Mutating a nanobody against Abitram

The target is Protein Abitram from Dictyostelium discoideum.

Target sequence: MRTLIERYYSQYYFIDTTITDPNLTEDQYVNQHTNELAVIGVAPSHPVLQQEISKIEFKENAINNEVSGVRKTGGFKLQSNTILCVITCSNGKEYFLRSCIKGKLLEINKELINNPSLLKTNHATSGFLAIVEPMIKDKFMENPGLIKFEEYHKLRNIPIQKGPVFLKDNTNDED

Starting nanobody, numbered sequentially along the chain: EVQLVESGGGLVQPGGSLRLSCAASGFTFSEYWMYWVRQAPGKGLEWVSEISPRGGYTKYPDSVKGRFTISRDNAKNTLYLQMNSLRPEDTAVYYCAKGTDSWETDYGSYDMDVRGQGTLVTVSS

Predicted structure:
């Protein structure tokens, strides 16, 4: 059975092209819904998931990002490399998480401010970072550092958990 | 006026160590990303290391990872680069560079401001 994400999302990953070690990656996921909005979060390989998180801070204007008026004017515009939040760990390490795509910030996950542990326990679900309206919907791959789901899992040697596809054929997908 | 003054370079044998310093003035040092870059003879600038404003995030290219350590002392407005296990390929003029403030910095925007004369590191047997 395909997961909800597999049914309704196109899955991408944002990688730092200056890091070549497949075991020390600061990757983020980008899940584009069929309604074209993108959900940004922390990839399962990100080192912050192994850390004790002290706090998560969002940019001031991202916290105050409210759509106002009938025409919905304003909003925080993002480049792919715009820093959305800083994660401070109890040992003093910091991690910087980014928009991953060019677009308009619709929402940050304010629950992370009060409950940072959601990032670790639910990173792919209620622990998401932000929702972004992409600038270039048909040219999504023009965002630097963005790669598709299958290529990412090969690059990082991460097993893909598969559901049944066309009655469990003889395809064997190993780590 | 922003000033960056590098020091600590010299002649060292392969496998040796050096510690570079960069004295910063003319801006609020603790609010900015800082970098080390180097220029080998006849080559362009190469990024060597970066450090976040509070020092909690550091990053290195594979060519120096595990051998070089960037650090900062915000009370003294000083940036450091500890270089261990030096190789002939590390021979270059080393510069520190001022980045953007804590929220605008990324690895590809290159608002790196290189202003000093640099400090020469020569690794030779």
């Amino acid at each position: 059975m395909r997961t909800l994400i597999e049914r309704y999302y196109s899955q991408y990953y944002f990688i730092d092209t200056t890091i070549t070690d497949p075991n020390l990656t600061e990757d983020q996921y980008v899940n584009q819904h069929t309604n074209e909005l993108a959900v940004i979060g922390v990839a399962p390989s990100h080192p912050v998931l192994q850390q004790e998180i002290s706090k998560i801070e969002f940019k001031e204007n991202a916290i105050n990002n409210e759509v106002s008026g009938v025409r919905k004017t304003g909003g925080f515009k993002l480049q792919s490399n715009t820093i959305l939040c800083v994660i401070t760990c109890s040992n003093g390490k910091e991690y910087f998480l980014r928009s991953c795509i060019k677009g308009k910030l619709l929402e940050i996950n304010k629950e992370l401010i009060n409950n940072p542990s959601l990032l670790k326990t639910n990173h792919a679900t209620s622990g998401f970072l932000a929702i972004v309206e992409p600038m270039i919907k048909d040219k999504f791959m023009e965002n630097p550092g963005l790669i598709k789901f299958e290529e990412y899992h090969k690059l990082r040697n991460i097993p893909i958990q598969k559901g049944p596809v066309f009655l469990k054929d003889n395809t064997n997908d190993e780590d | 006026e922003v000033q960056l003054v590098e020091s600590g370079g010299g002649l060292v044998q392969p496998g040796g160590s050096l510690r570079l310093s960069c004295a910063a003035s003319g801006f609020t040092f603790s609010e900015y990303w800082m970098y080390w870059v180097r220029q080998a003879p006849g080559k362009g600038l190469e990024w060597v290391s970066e450090i976040s404003p509070r020092g909690g995030y550091t990053k290195y290219p594979d060519s120096v990872k595990g051998r070089f350590t960037i650090s900062r002392d915000n009370a003294k407005n000083t940036l450091y680069l500890q270089m261990n296990s030096l190789r002939p390929e590390d021979t270059a003029v080393y510069y520190c560079a001022k980045g953007t403030d804590s929220w605008e910095t990324d690895y590809g925007s290159y608002d790196m401001d290189v202003r000093g004369q640099g400090t020469l590191v020569t690794v030779s047997s």

All structures and binding outcomes here come from computed models of the complex, and none is measured.

Trial 1 makes W103→F and T105→S in the binder's CDR3. W103 rests against target F58, K59, I83, C85 and V86, while T105 has no stable partner. Computed binding goes down sharply, and the nanobody can no longer be placed reliably. The smaller ring may cover this largely hydrophobic patch poorly, although the mutations are not tested separately.

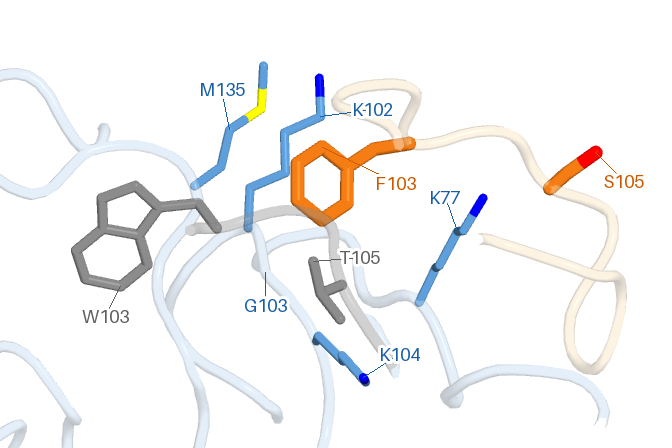
W103→F and T105→S, with the old binder overlaid on the new pose, old side chains in gray, new ones in orange, and target K77, K102, K104 and M135 in blue. Dashes in these pictures mark polar contacts in a single prediction; some don't hold up in repeat predictions, and the text doesn't count them.

Trial 2 makes T105→H and D106→T at CDR3 positions that lack lasting target contacts. The ranking is essentially unchanged. H105 hydrogen-bonds to target R98 and T106 grazes target N81 and R98, but these additions bring no clear gain.

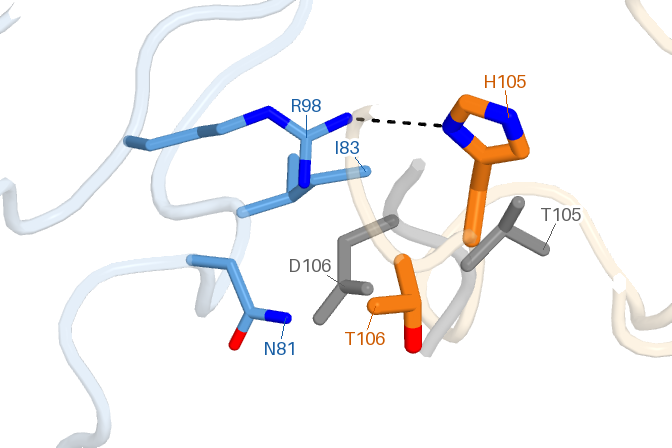
T105→H and D106→T beside target N81, I83 and R98.

Trial 3 pairs T105→H with Y110→A, again replacing CDR3 residues without steady partners. The prediction comes out level with the baseline. H105 bonds to target R98 and binder Y107 meets target N81 and R98, but binder K59 loses its salt bridge to target D16, perhaps offsetting them.

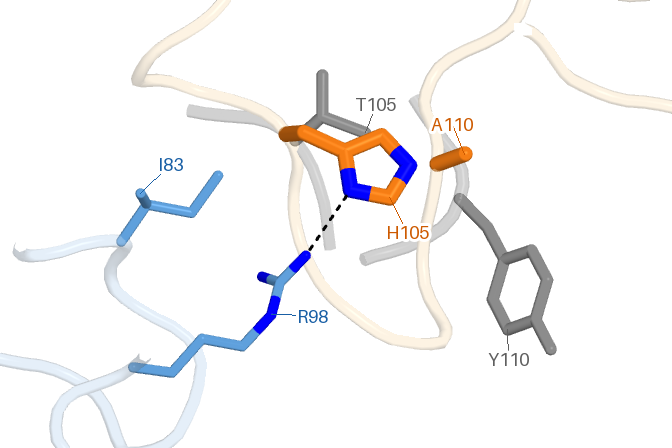
T105→H and Y110→A with target I83 and R98.

Trial 4 combines W103→F, on the target patch around F58 and I83, with D106→Y, at a position with no regular contact. The design ranks far lower and has no dependable pose. The mutation shared with trial 1 is W103→F, which suggests that the large tryptophan ring anchors the loop.

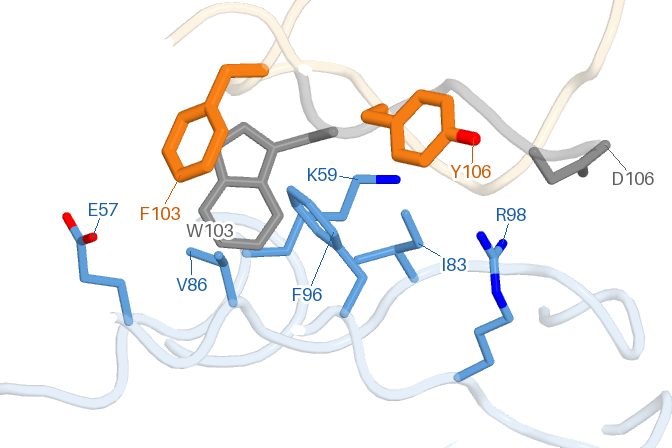
W103→F and D106→Y near target K59, I83, V86 and F96, with the old binder overlaid on the new pose.

Trial 5 makes S102→F and T105→S in CDR3. S102 only brushes target I83, and T105 holds nothing steadily. The modelled interface improves, and this becomes the baseline. F102 lies against target V86 and F96, while S105 just reaches target N81 and I83. Added hydrophobic packing is a plausible reason, though the gain belongs to the pair.

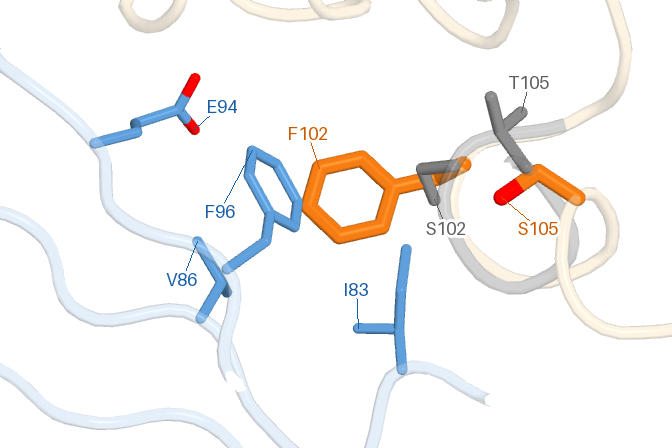
S102→F and T105→S with target I83, V86, E94 and F96.

Trial 6 makes E31→K in CDR1 and Y107→W in CDR3, where neither old residue engages the target consistently. The modelled interaction gets weaker. K31 finds no partner, while W107 settles among target residues including A62, F76, L78 and L84 and hydrogen-bonds to target N61. Binder Y57 loses target E26, and F102 leaves target F96. Fitting the tryptophan here may pull the binder away from established contacts.

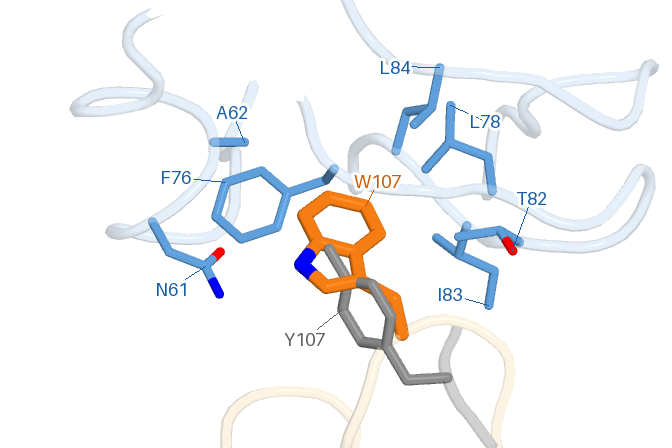
Y107→W near target N61, F76, L78 and L84, with the old binder overlaid on the new pose.

Trial 7 makes D106→T, Y107→W and Y110→A. In the baseline D106 leans on target T82, and neither tyrosine has a stable contact. Computed binding goes up, and all three are carried forward. W107 now occupies a different site, against target F14, D16, N81 and R98, while T106 and A110 have no firm partners. The neighbouring changes may let the ring fit without disrupting other contacts, but their contributions cannot be separated.

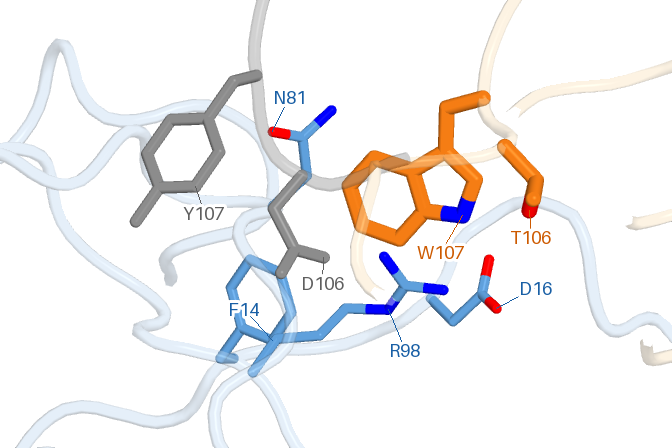
Y107→W and D106→T near target F14, D16, N81 and R98, with the old binder overlaid on the new pose.

Trial 8 makes E31→K along with T100→S and S105→D in CDR3. Of the old residues only S105 engages the target, packing and hydrogen-bonding with N81. Computed binding holds about steady. D105 bonds to target T82 instead, apparently an even trade, and K31 and S100 remain uninvolved.

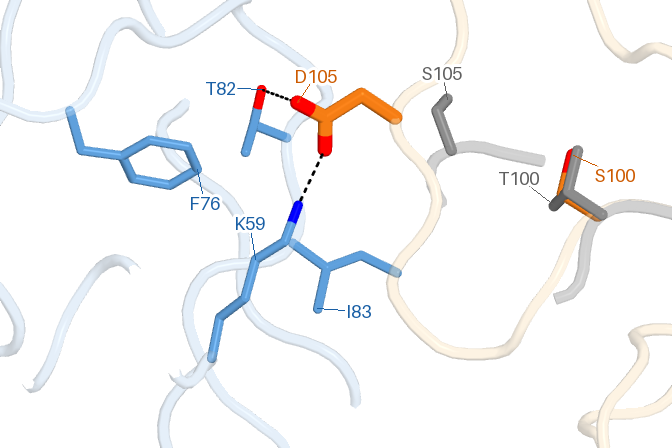
S105→D and T100→S with target K59, F76, T82 and I83, and the old binder overlaid on the new pose.

Trial 9 makes the framework mutations D62→Q and K65→Y. D62 hydrogen-bonds to target T20, and K65 skims target D21. The design ranks alongside the baseline. Q62 keeps the T20 bond, and Y65 lies against target D21 and N23, bonding to the latter. The extra contacts do not explain the flat result.

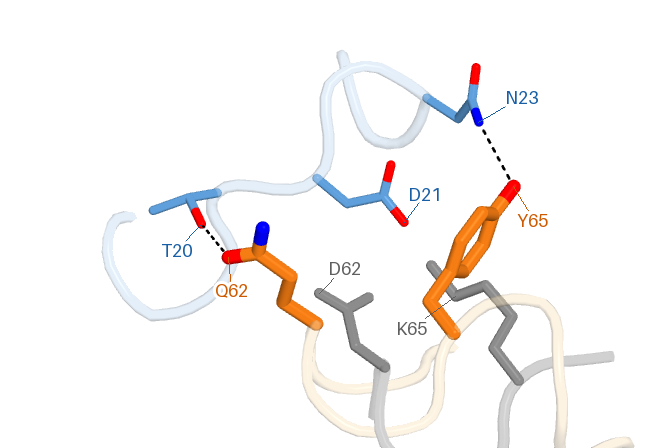
K65→Y and D62→Q beside target T20, D21 and N23.

Trial 10 makes D62→N and K65→Y, replacing the same partners of target T20 and D21. The modelled interface is about as good as before. N62 hydrogen-bonds to target T20 and the backbone of T20 and D21, while Y65 meets target L24. The tyrosine's changing partners suggest that it has no single preferred site.

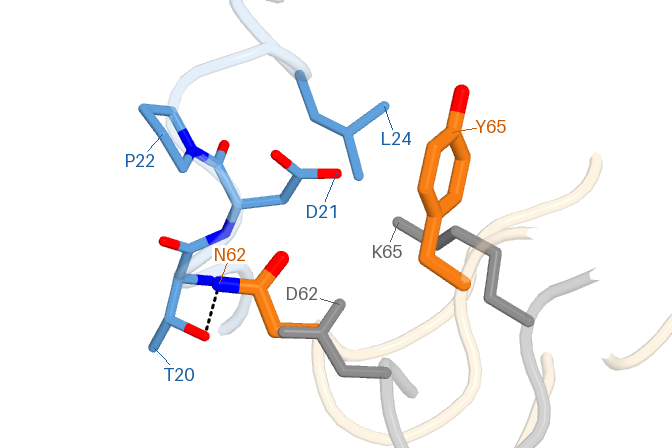
D62→N and K65→Y beside target T20, D21, P22 and L24.

Trial 11 makes E31→K, T58→I in CDR2, and T100→S, all at positions without persistent contacts. The ranking hardly moves. The new side chains also find no partners. Binder K59 loses its salt bridge to target D16 and D62 its bond to target T20, and the contacts do not show why this costs so little.

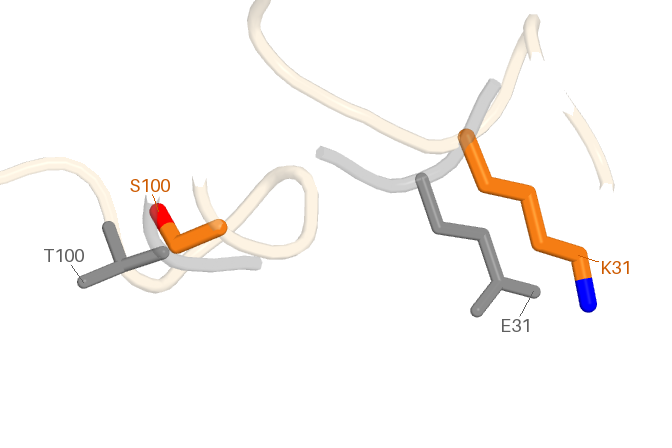
E31→K and T100→S, with no target residue near enough to draw.

Trial 12 makes K65→Y and S105→H, where K65 lightly touches target D21 and S105 bonds to target N81. There is no appreciable change in computed binding. Y65 rests on target L24, and H105 hydrogen-bonds to target R98, seemingly exchanging one polar partner for another of similar value.

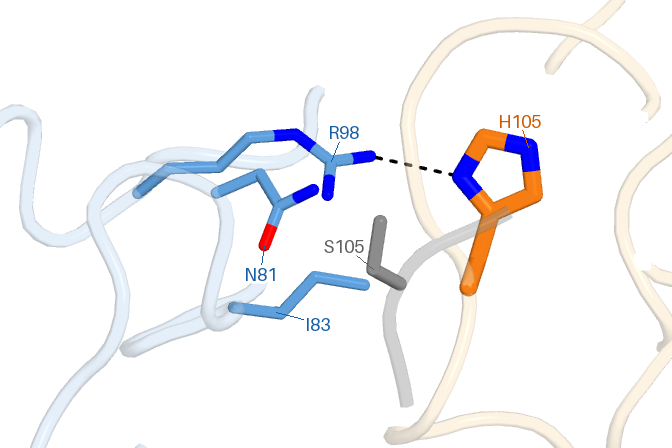
S105→H with target N81, I83 and R98.

Trial 13 makes T58→Y, K65→Y and S105→H. T58 has no steady partner, K65 is at the edge of target D21, and S105 holds target N81. The design comes out slightly ahead in the prediction and becomes the baseline. Y65 sits against target D21, H105 bonds to target R98, and Y58 grazes target K93. Only T58→Y distinguishes this from trial 12, so it appears to tip the balance, perhaps indirectly given its faint contact.

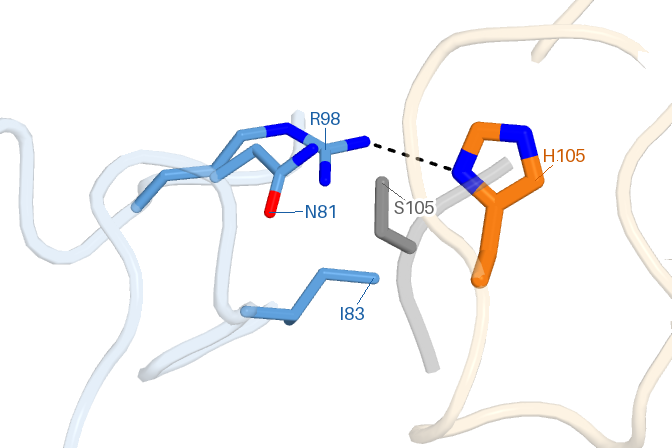
S105→H beside target N81, I83 and R98.

Trial 14 makes E31→K and D62→N. E31 has no regular contact, and D62 now only brushes target T20. The modelled interaction gets slightly stronger, and both mutations are kept. N62 packs against target D21, while K31 stays unengaged. Binder K59 and W107 gain contacts with target I19 and I15, respectively. Removing a negative charge beside D21 may help, although neutral replacements gave no clear gain on the earlier baseline in trials 9 and 10.

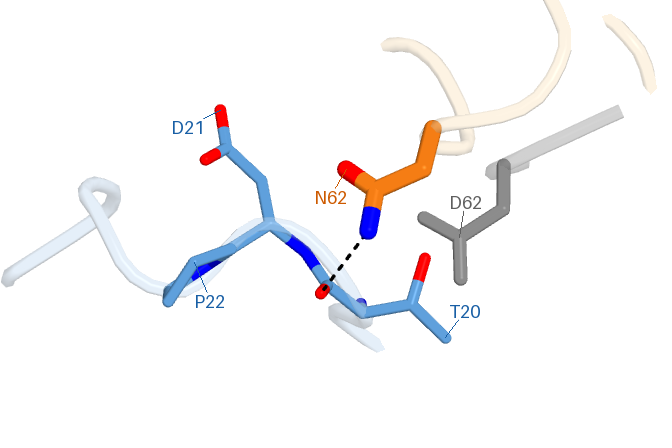
D62→N with target T20, D21 and P22.

Trial 15 makes N62→D alone, reverting the residue that lies against target D21. Computed binding goes down slightly. D62 makes only glancing contact with target T20 and D21, and W107 loses target T18. With K31 still present, this isolates a small preference for asparagine in this background, plausibly because aspartate repels D21.

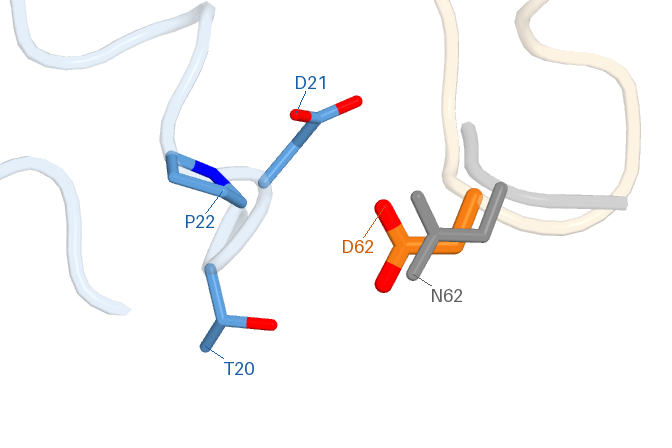
N62→D with target T20, D21 and P22.

Trial 16 makes W33→M in CDR1, K59→L in CDR2 and E104→Y in CDR3. W33 rests on target F96. Binder K59 forms a salt bridge with target D16, bonds to T18 and lies along I19, while E104 pairs with the target's own K59. The modelled interface deteriorates greatly. M33 loses F96, L59 retains only packing against target T18 and I19, and Y104 scarcely reaches target K59. Losing the salt bridges and aromatic packing together probably accounts for the drop, with no single mutation identifiable as the cause.

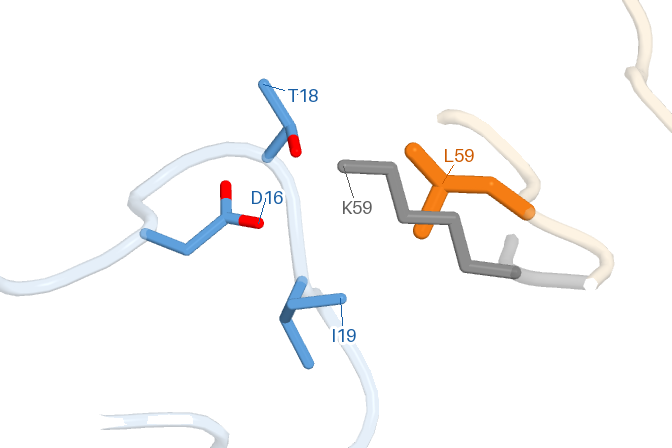
Binder K59→L beside target D16, T18 and I19.

Trial 17 makes K59→D alone, replacing the binder lysine that engages target D16, T18 and I19. The design comes out far behind in the prediction. D59 hydrogen-bonds to target T20 instead, and binder Y57 loses target E26 and E94. Trials 3 and 11 lose the D16 salt bridge with little effect, so the likely problem is broader: a negative charge facing an acidic loop, and a disturbed CDR2.

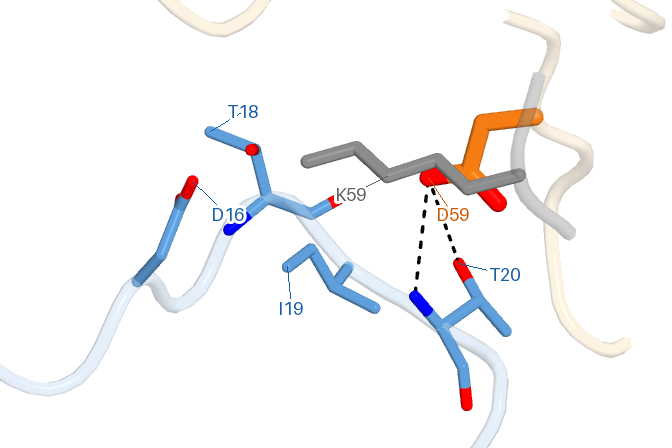
Binder K59→D beside target D16, T18, I19 and T20.

The best design is the one from trial 14, which ranks far higher than the start in the prediction. Relative to the start it carries E31→K, T58→Y, D62→N, K65→Y, S102→F, T105→H, D106→T, Y107→W and Y110→A.

Final sequence: EVQLVESGGGLVQPGGSLRLSCAASGFTFSKYWMYWVRQAPGKGLEWVSEISPRGGYYKYPNSVYGRFTISRDNAKNTLYLQMNSLRPEDTAVYYCAKGTDFWEHTWGSADMDVRGQGTLVTVSS

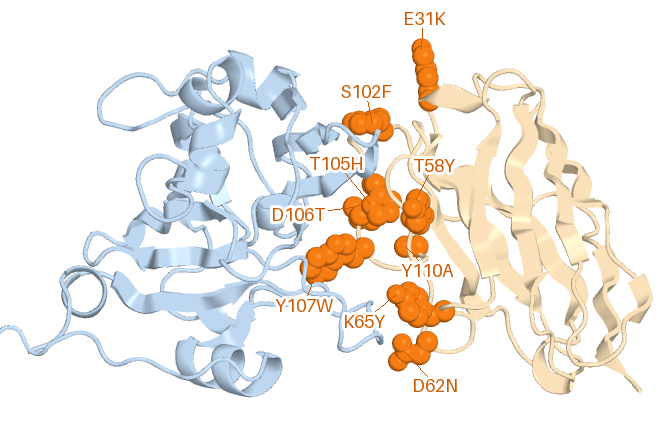
The final complex, with the target in pale blue, the binder in pale orange and side chains that differ from the start as orange spheres.

The predictions favor large aromatic side chains in CDR3: tryptophan at 103 against target F58, K59, I83 and C85, phenylalanine at 102 on target V86 and F96, and tryptophan at 107 beside target F14, I15, D16 and R98. The latter two gain in company with other mutations, and W107 appears to depend on its setting. Binder W33, S52 and Y57 also gather around target F96, while G56 pairs backbone to backbone with target E94, although none of these is tested alone.

Around this core, the predictions favor complementary polar groups: lysine at binder 59 facing target D16 and T18, and, more modestly, neutral asparagine at 62 beside target D21. The final model also has salt bridges from binder R54 to target E57 and E94, and from E104 to target K59. Position 105 accepts several polar residues, and changes at 31, 65, 100 and 110 show no clear benefit of their own. The predictions argue against shrinking W103, making binder 59 acidic, replacing W33, K59 and E104 together, or gaining new contacts at the expense of those made by Y57 and F102.